# Reading the interface between a minibinder and a peptidyl-prolyl isomerase

We start with a helical minibinder of 83 residues that lays its fourth and fifth helices against its target, a peptidyl-prolyl cis-trans isomerase. Every structure and outcome here is computed, not measured in a lab.

The target: MITTASGLQYEDTTPGTGAEAQKGNYVSVHYTGWLYENGQKGMKFDSSKDRGEPFEFPLGDGMVIQGWDEGVQGMKVGGTRLLLIPSDLGYGPYGAGGVIPPNATLLFEVELLGV

The starting design: MNEKPVEKVENYMKEHEEFMKELAKEFAGVDLDFEGEKEEYYKFFMEMGKKNKDDKQFKKKMPFILMQLGSDVMKEYREFLKQ

Co-folded model of the target and the binder:
Amino acid sequence: MITTASGLQYEDTTPGTGAEAQKGNYVSVHYTGWLYENGQKGMKFDSSKDRGEPFEFPLGDGMVIQGWDEGVQGMKVGGTRLLLIPSDLGYGPYGAGGVIPPNATLLFEVELLGV
Amino acid sequence: MNEKPVEKVENYMKEHEEFMKELAKEFAGVDLDFEGEKEEYYKFFMEMGKKNKDDKQFKKKMPFILMQLGSDVMKEYREFLKQ
Repeated sequence: MITTASGLQYEDTTPGTGAEAQKGNYVSVHYTGWLYENGQKGMKFDSSKDRGEPFEFPLGDGMVIQGWDEGVQGMKVGGTRLLLIPSDLGYGPYGAGGVIPPNATLLFEVELLGV
Repeated sequence: MNEKPVEKVENYMKEHEEFMKELAKEFAGVDLDFEGEKEEYYKFFMEMGKKNKDDKQFKKKMPFILMQLGSDVMKEYREFLKQ
């Protein structure tokens, strides 16, 4: 994985060939999120595939966690990227939704479907 | 046809009662009671979001909810914040 200055780690498991996602784009993804525990995938806590529809959001606007706003930028349509997100770029010291524990490291698999 | 955004918000808030009560207390100063109409929950959700959109701690919590609610609520939320 590549580690950025923020501490985000990412790896393109499938490079995309289409349009590049940039701040200000309204993007469409499929994703799956797991807790990352003891150096491996833990519990899956969310997936757009379980709801049967892509998730669309404005990139770079703070409507998703910081690790997504940073980590989805530069993906190309058709690509799949792993995001390993430290809690500072995720849900922080208090967790979220009663499902994400405090200080959780998150692993996301994000597939960029459109820009 | 899927649920409408107002119904998605209502259902999420009721299904995640304790989390929503904590959020409402922390960021709106209210004890949420779940006895209102769906439009009241929707209005509360959107107004709480707009009021707190720049709060550092709120910005760590709201994304989880928005991702669970899906694209159509995300679009309405973004439009509401512009008002």

On the binder's fourth helix, Met67 sits among the target's aromatic Tyr31, Phe55, Trp68 and Phe108, while Phe64 meets target Phe45, Tyr91 and the loop around Ala96. On the fifth helix, Ser71 hydrogen-bonds to the target's backbone, Met74 covers a nonpolar patch, and Lys75 and Arg78 form salt bridges with target Glu56 and Asp61.

All mutations are in the binder. Each design is made from the best design so far and compared with it.

## Met67 to Ser, Ser71 to Trp, Arg78 to Trp

With Met67 to Ser, Ser71 to Trp and Arg78 to Trp, the predicted association deteriorates sharply. The binder cannot be placed reliably, so we have only the old contacts to go on. Met67's aromatic packing, Ser71's hydrogen bonds and Arg78's salt bridge are all at stake, and we cannot apportion the blame. We keep the starting design.

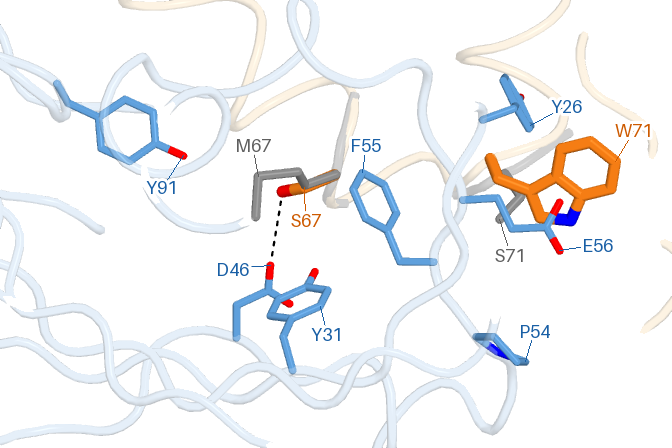
Met67 to Ser and Ser71 to Trp, with old side chains gray, new ones orange and target residues, including Tyr31, Phe55 and Glu56, blue. Throughout, dashed lines are the polar contacts of just the one model drawn; the text goes by what most predictions agree on, which may be fewer bonds.

## Phe19 to Trp, Lys60 to Arg, Met74 to Leu

Upon mutating Phe19 to Trp, Lys60 to Arg and Met74 to Leu, the complex is predicted to form more readily. Trp19 lies against target Ala96 and Gly97, as phenylalanine does, and Leu74 inherits the patch of target Phe55, Phe57, Pro58 and Met63. Arg60 lacks lysine's hydrogen bond to the backbone of target Asp88. Elsewhere, binder Phe64 reaches target Val99, and binder Leu81 eases away from target Met63.

The nonpolar surfaces may fit more snugly, though no single mutation can claim the credit. We carry all three forward.

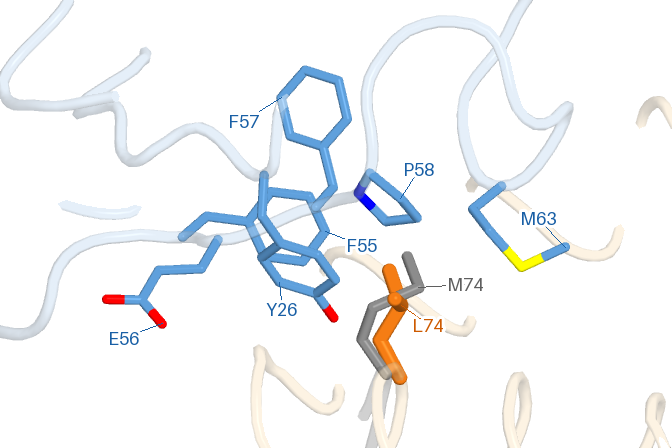
Met74 to Leu beside target Phe55, Phe57, Pro58 and Met63.

## Lys25 to Leu

For Lys25 to Leu, predicted affinity stays about level. Neither side chain at this second-helix position makes lasting contact with the target, which probably explains why losing the charge matters little. Lys25 stays.

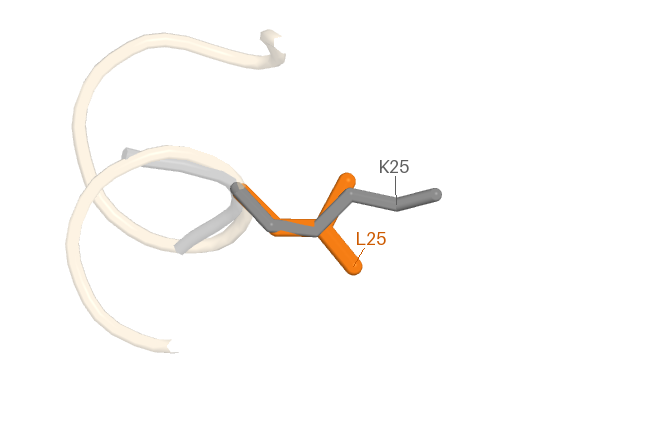
Lys25 to Leu, with no target residue near enough to draw.

## Leu81 to Ile

The Leu81 to Ile variant is expected to bind the target about as well. Both isomers only graze target Met63 from the end of the fifth helix. Binder Ser71 loses its hydrogen bond to target Pro54, apparently at little cost. We keep Leu81.

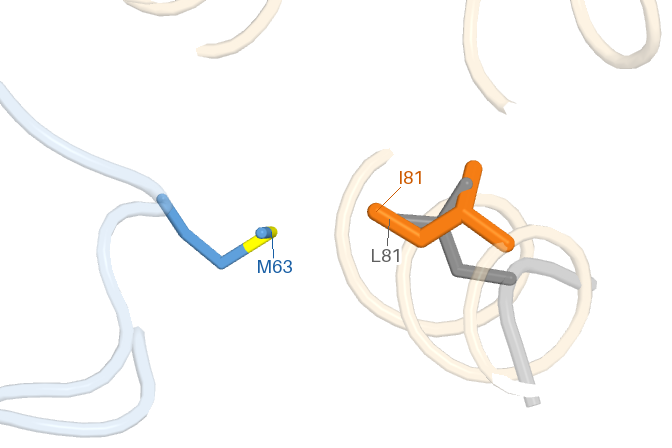
Leu81 to Ile next to target Met63.

## Ser71 to Thr

According to the prediction, Ser71 to Thr makes the binder no better or worse at holding the target. Serine hydrogen-bonds to the backbone of target Pro54 and Glu56. Threonine also has a hydroxyl and keeps the bond to Glu56, which seems to be enough. Serine remains in place.

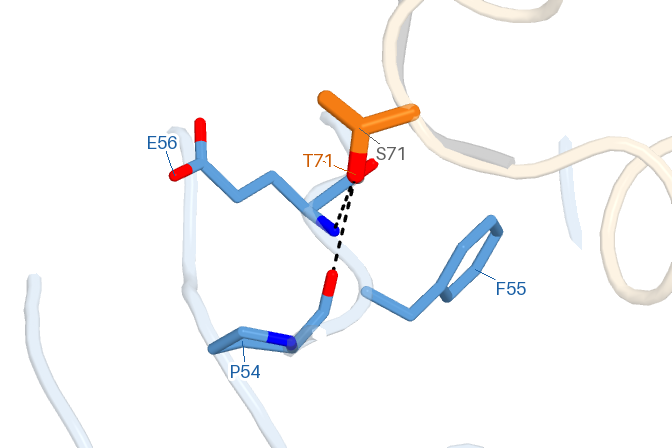
Ser71 to Thr beside target Pro54, Phe55 and Glu56.

## Arg60 to Lys

With Arg60 to Lys, the modelled association seems to hold. Both long, positive side chains rest on target Tyr91 and Gly92, and lysine recovers the backbone hydrogen bond to target Asp88. Notice that this undoes one of our three accepted mutations, so that earlier gain probably comes from Trp19, Leu74 or both. We continue with Arg60.

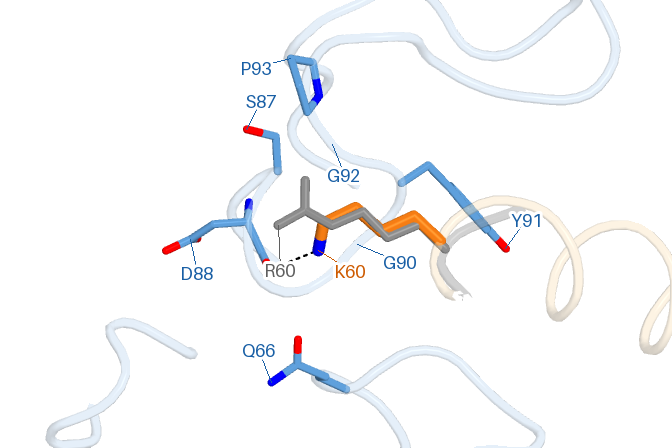
Arg60 to Lys near target Asp88, Tyr91 and Gly92.

## Leu66 to Val, Ser71 to Val, Leu74 to Lys

Upon mutating Leu66 to Val, Ser71 to Val and Leu74 to Lys, the complex is predicted to form far less readily. No trustworthy arrangement of the two proteins emerges. Beforehand, Leu66 only brushes target Phe55 and Met63. Val71 removes a hydrogen-bonding hydroxyl, and Lys74 would bring a charge onto a nonpolar patch. Either could be costly, but this design cannot separate the mutations, and we keep none.

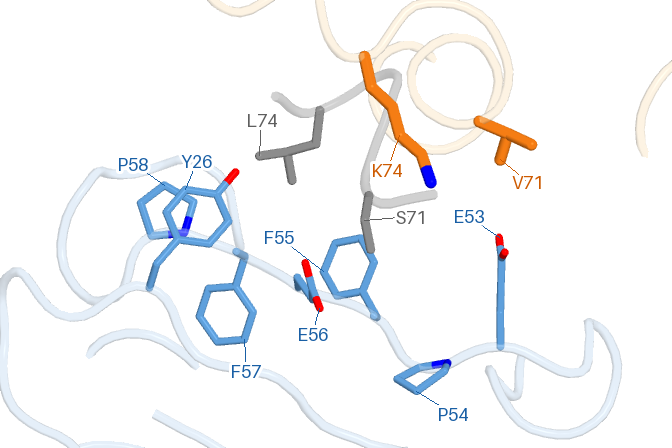
Leu74 to Lys and Ser71 to Val, overlaid on the earlier design's pose, near target Phe55, Glu56, Phe57 and Pro58.

## Tyr77 to Ala

For Tyr77 to Ala, predicted affinity falls steeply. Tyrosine leans on target Met63 from the fifth helix, and without it the binder's placement becomes uncertain. That modest contact does not explain so large a loss; perhaps the ring also braces the binder itself. Tyr77 stays.

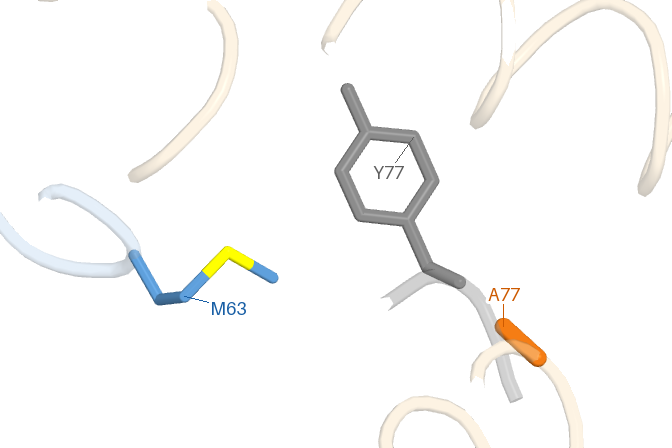
Tyr77 to Ala next to target Met63.

## Phe64 to Val

The Phe64 to Val variant is expected to bind the target far worse. Phenylalanine spans target Phe45, Tyr91, Ala96, Gly97, Val99 and Ile100, whereas valine reaches only Tyr91 and Ala96. Binder Arg60 also comes off target Tyr91. Being hydrophobic is apparently not enough here without the reach of a large side chain. We keep Phe64.

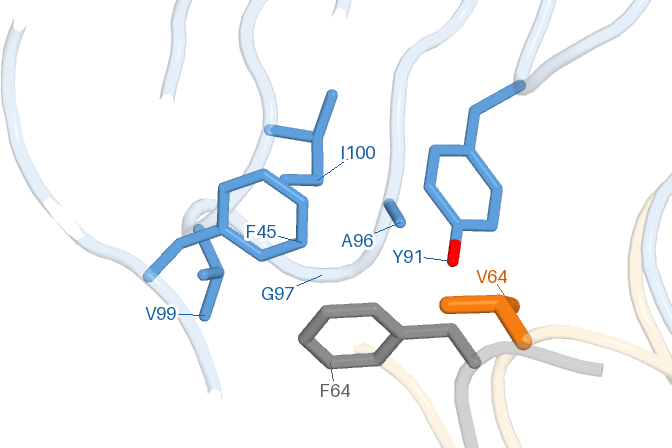
Phe64 to Val among target Phe45, Tyr91, Ala96, Gly97, Val99 and Ile100.

## Ser71 to Val

According to the prediction, Ser71 to Val makes the binder much worse at holding the target. Valine still touches target Glu56, but the backbone hydrogen bonds are gone. Compare threonine, which has nearly the same shape and is tolerated: the difference points to the hydroxyl. Ser71 stays.

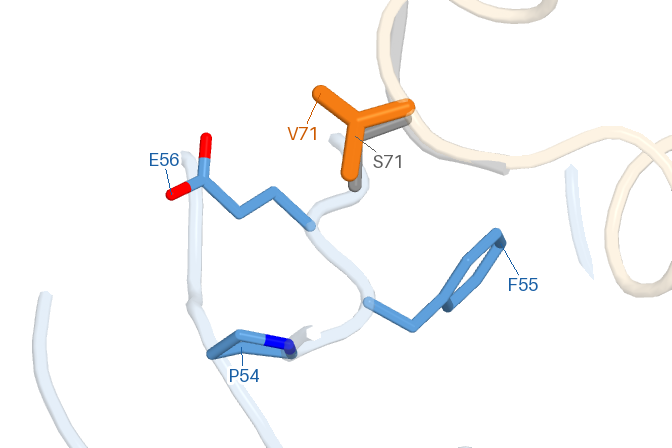
Ser71 to Val beside target Pro54, Phe55 and Glu56.

## Ser71 to Tyr

With Ser71 to Tyr, the computed association deteriorates badly. Tyrosine contacts target Glu56 without serine's hydrogen bonds, and binder Met67 loses touch with target Phe108. A hydrogen bond gained between binder Arg60 and target Asp88 does not compensate. Tyrosine's hydroxyl presumably sits too far out to do serine's job, so we keep serine.

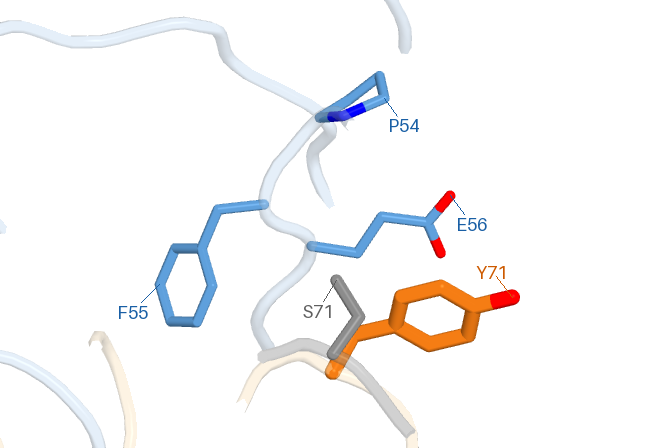
Ser71 to Tyr beside target Pro54, Phe55 and Glu56.

## Pro63 to Ala

Upon mutating Pro63 to Ala, the complex is predicted to form more readily. Yet alanine touches less: proline meets target Met63, Val64 and Ile65, and alanine only Val64. The gains lie elsewhere on the fourth helix, where Arg60 hydrogen-bonds to the backbone of target Asp88, and Gln68 to target Asp46.

Proline lacks the amide hydrogen that a regular helix uses, so replacing it may let this helix settle better against the target. This becomes the best design so far.

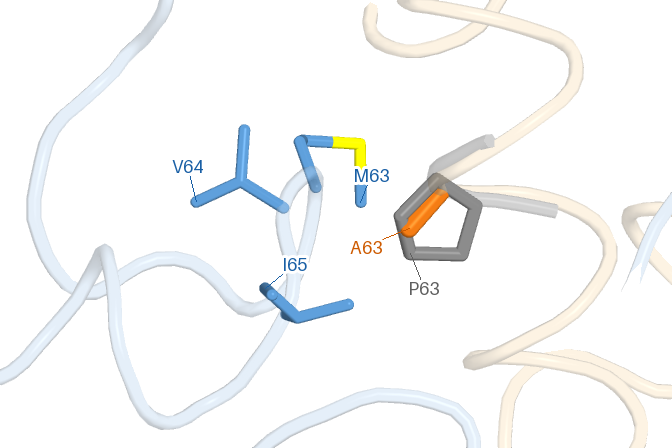
Binder Pro63 to Ala against target Met63, Val64 and Ile65.

## Glu26 to Lys, Phe44 to Leu, Arg60 to Leu

For Glu26 to Lys, Phe44 to Leu and Arg60 to Leu together, predicted affinity drops. Positions 26 and 44 have no stable target contact before or after. Leu60 keeps target Tyr91 but gives up Gly92 and the Asp88 hydrogen bond. Binder Gln68 and Leu74 also lose target Asp46 and Pro58, respectively. Position 60 is a plausible cause, but the other mutations could disturb the binder's fold. We take none forward.

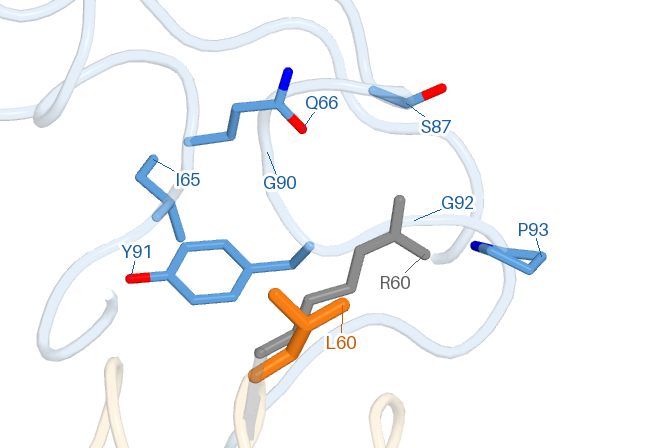
Arg60 to Leu near target Gly90, Tyr91 and Gly92.

## Trp19 to Phe, Ala63 to Gly, Met67 to Glu

The variant with Trp19 to Phe, Ala63 to Gly and Met67 to Glu is expected to bind far worse. Phe19 loses target Ala96, and Gly63 loses target Val64 and may loosen the helix. Of methionine's aromatic partners, Glu67 retains only Phe55. It hydrogen-bonds to target Tyr91, but puts a negative charge near target Asp46, which loses its bond to binder Gln68. That charge looks ill suited to the pocket, although its effect is not isolated. We discard all three.

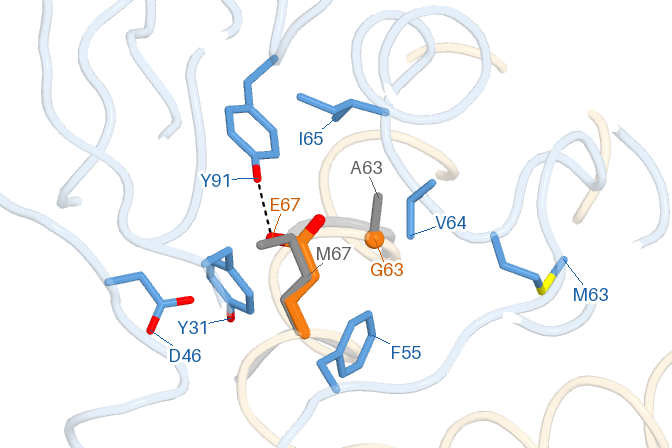
Met67 to Glu and Ala63 to Gly near target Tyr31, Asp46, Phe55, Val64 and Tyr91.

## Phe58 to Met

According to the prediction, Phe58 to Met leaves the binder about as good at holding the target. Although on the fourth helix, neither side chain engages the target consistently. Binder Arg60 adds a backbone hydrogen bond to target Gly90, and binder Arg78 reaches target Met63, without evident benefit. Phe58 stays.

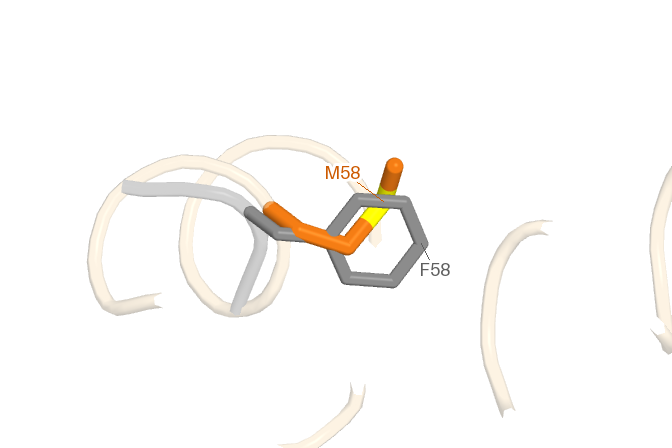
Phe58 to Met, with no target residue close enough to show.

## Lys56 to Leu, Ser71 to Asp, Leu74 to Phe

With Lys56 to Leu, Ser71 to Asp and Leu74 to Phe, the predicted association weakens greatly. Position 56 loses only a glancing contact with target Gln66, and Phe74 covers the same patch as leucine. Asp71 loses serine's hydrogen bonds and brings its charge near the similarly negative target Glu56. Binder Arg60 and Lys61 gain hydrogen bonds to the target's backbone, while Gln68 loses target Asp46. The single mutations at 71 make aspartate the leading suspect, without proving it. We keep none of these.

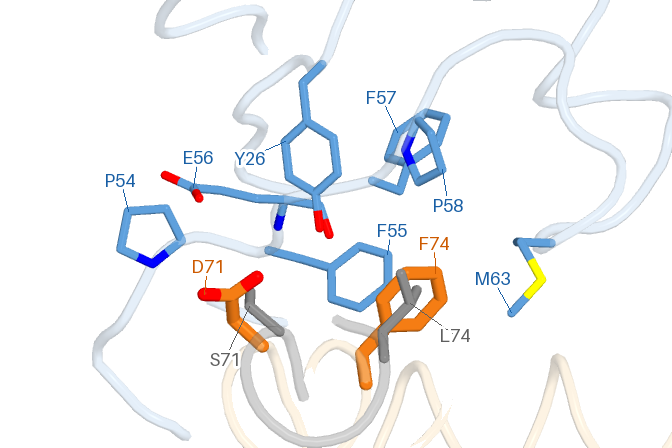
Leu74 to Phe and Ser71 to Asp near target Phe55, Glu56, Phe57, Pro58 and Met63.

## What this target wants from a binder

The best design overall carries Phe19 to Trp, Lys60 to Arg, Pro63 to Ala and Met74 to Leu. It is predicted to bind far better than the starting design, with a confidently modelled interface.

Its sequence: MNEKPVEKVENYMKEHEEWMKELAKEFAGVDLDFEGEKEEYYKFFMEMGKKNKDDKQFKRKMAFILMQLGSDVLKEYREFLKQ

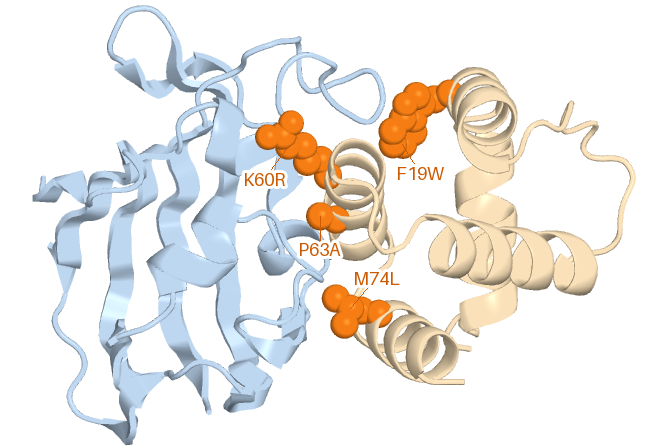
The whole final complex, with the target pale blue, the binder pale orange and the mutated side chains as orange spheres.

The predictions favor nonpolar anchors on the binder's fourth and fifth helices: a large aromatic ring at 64, methionine at 67 in the target's aromatic pocket, leucine at 74 and tyrosine at 77. The evidence is most direct for 64 and 77, since 67 and 74 change only alongside other positions, as does Trp19 on the second helix.

Among those anchors, they favor a small hydroxyl-bearing residue at 71, either serine or threonine, alanine over proline at 63, and arginine or lysine at 60. Lys75 and Arg78 keep their salt bridges to the target, though neither is tested alone.

They argue against shrinking 64 or 77 and against removing or displacing the hydroxyl at 71. More tentatively, they also discourage a charge at 74 and acidic side chains beside the target's Asp46 and Glu56.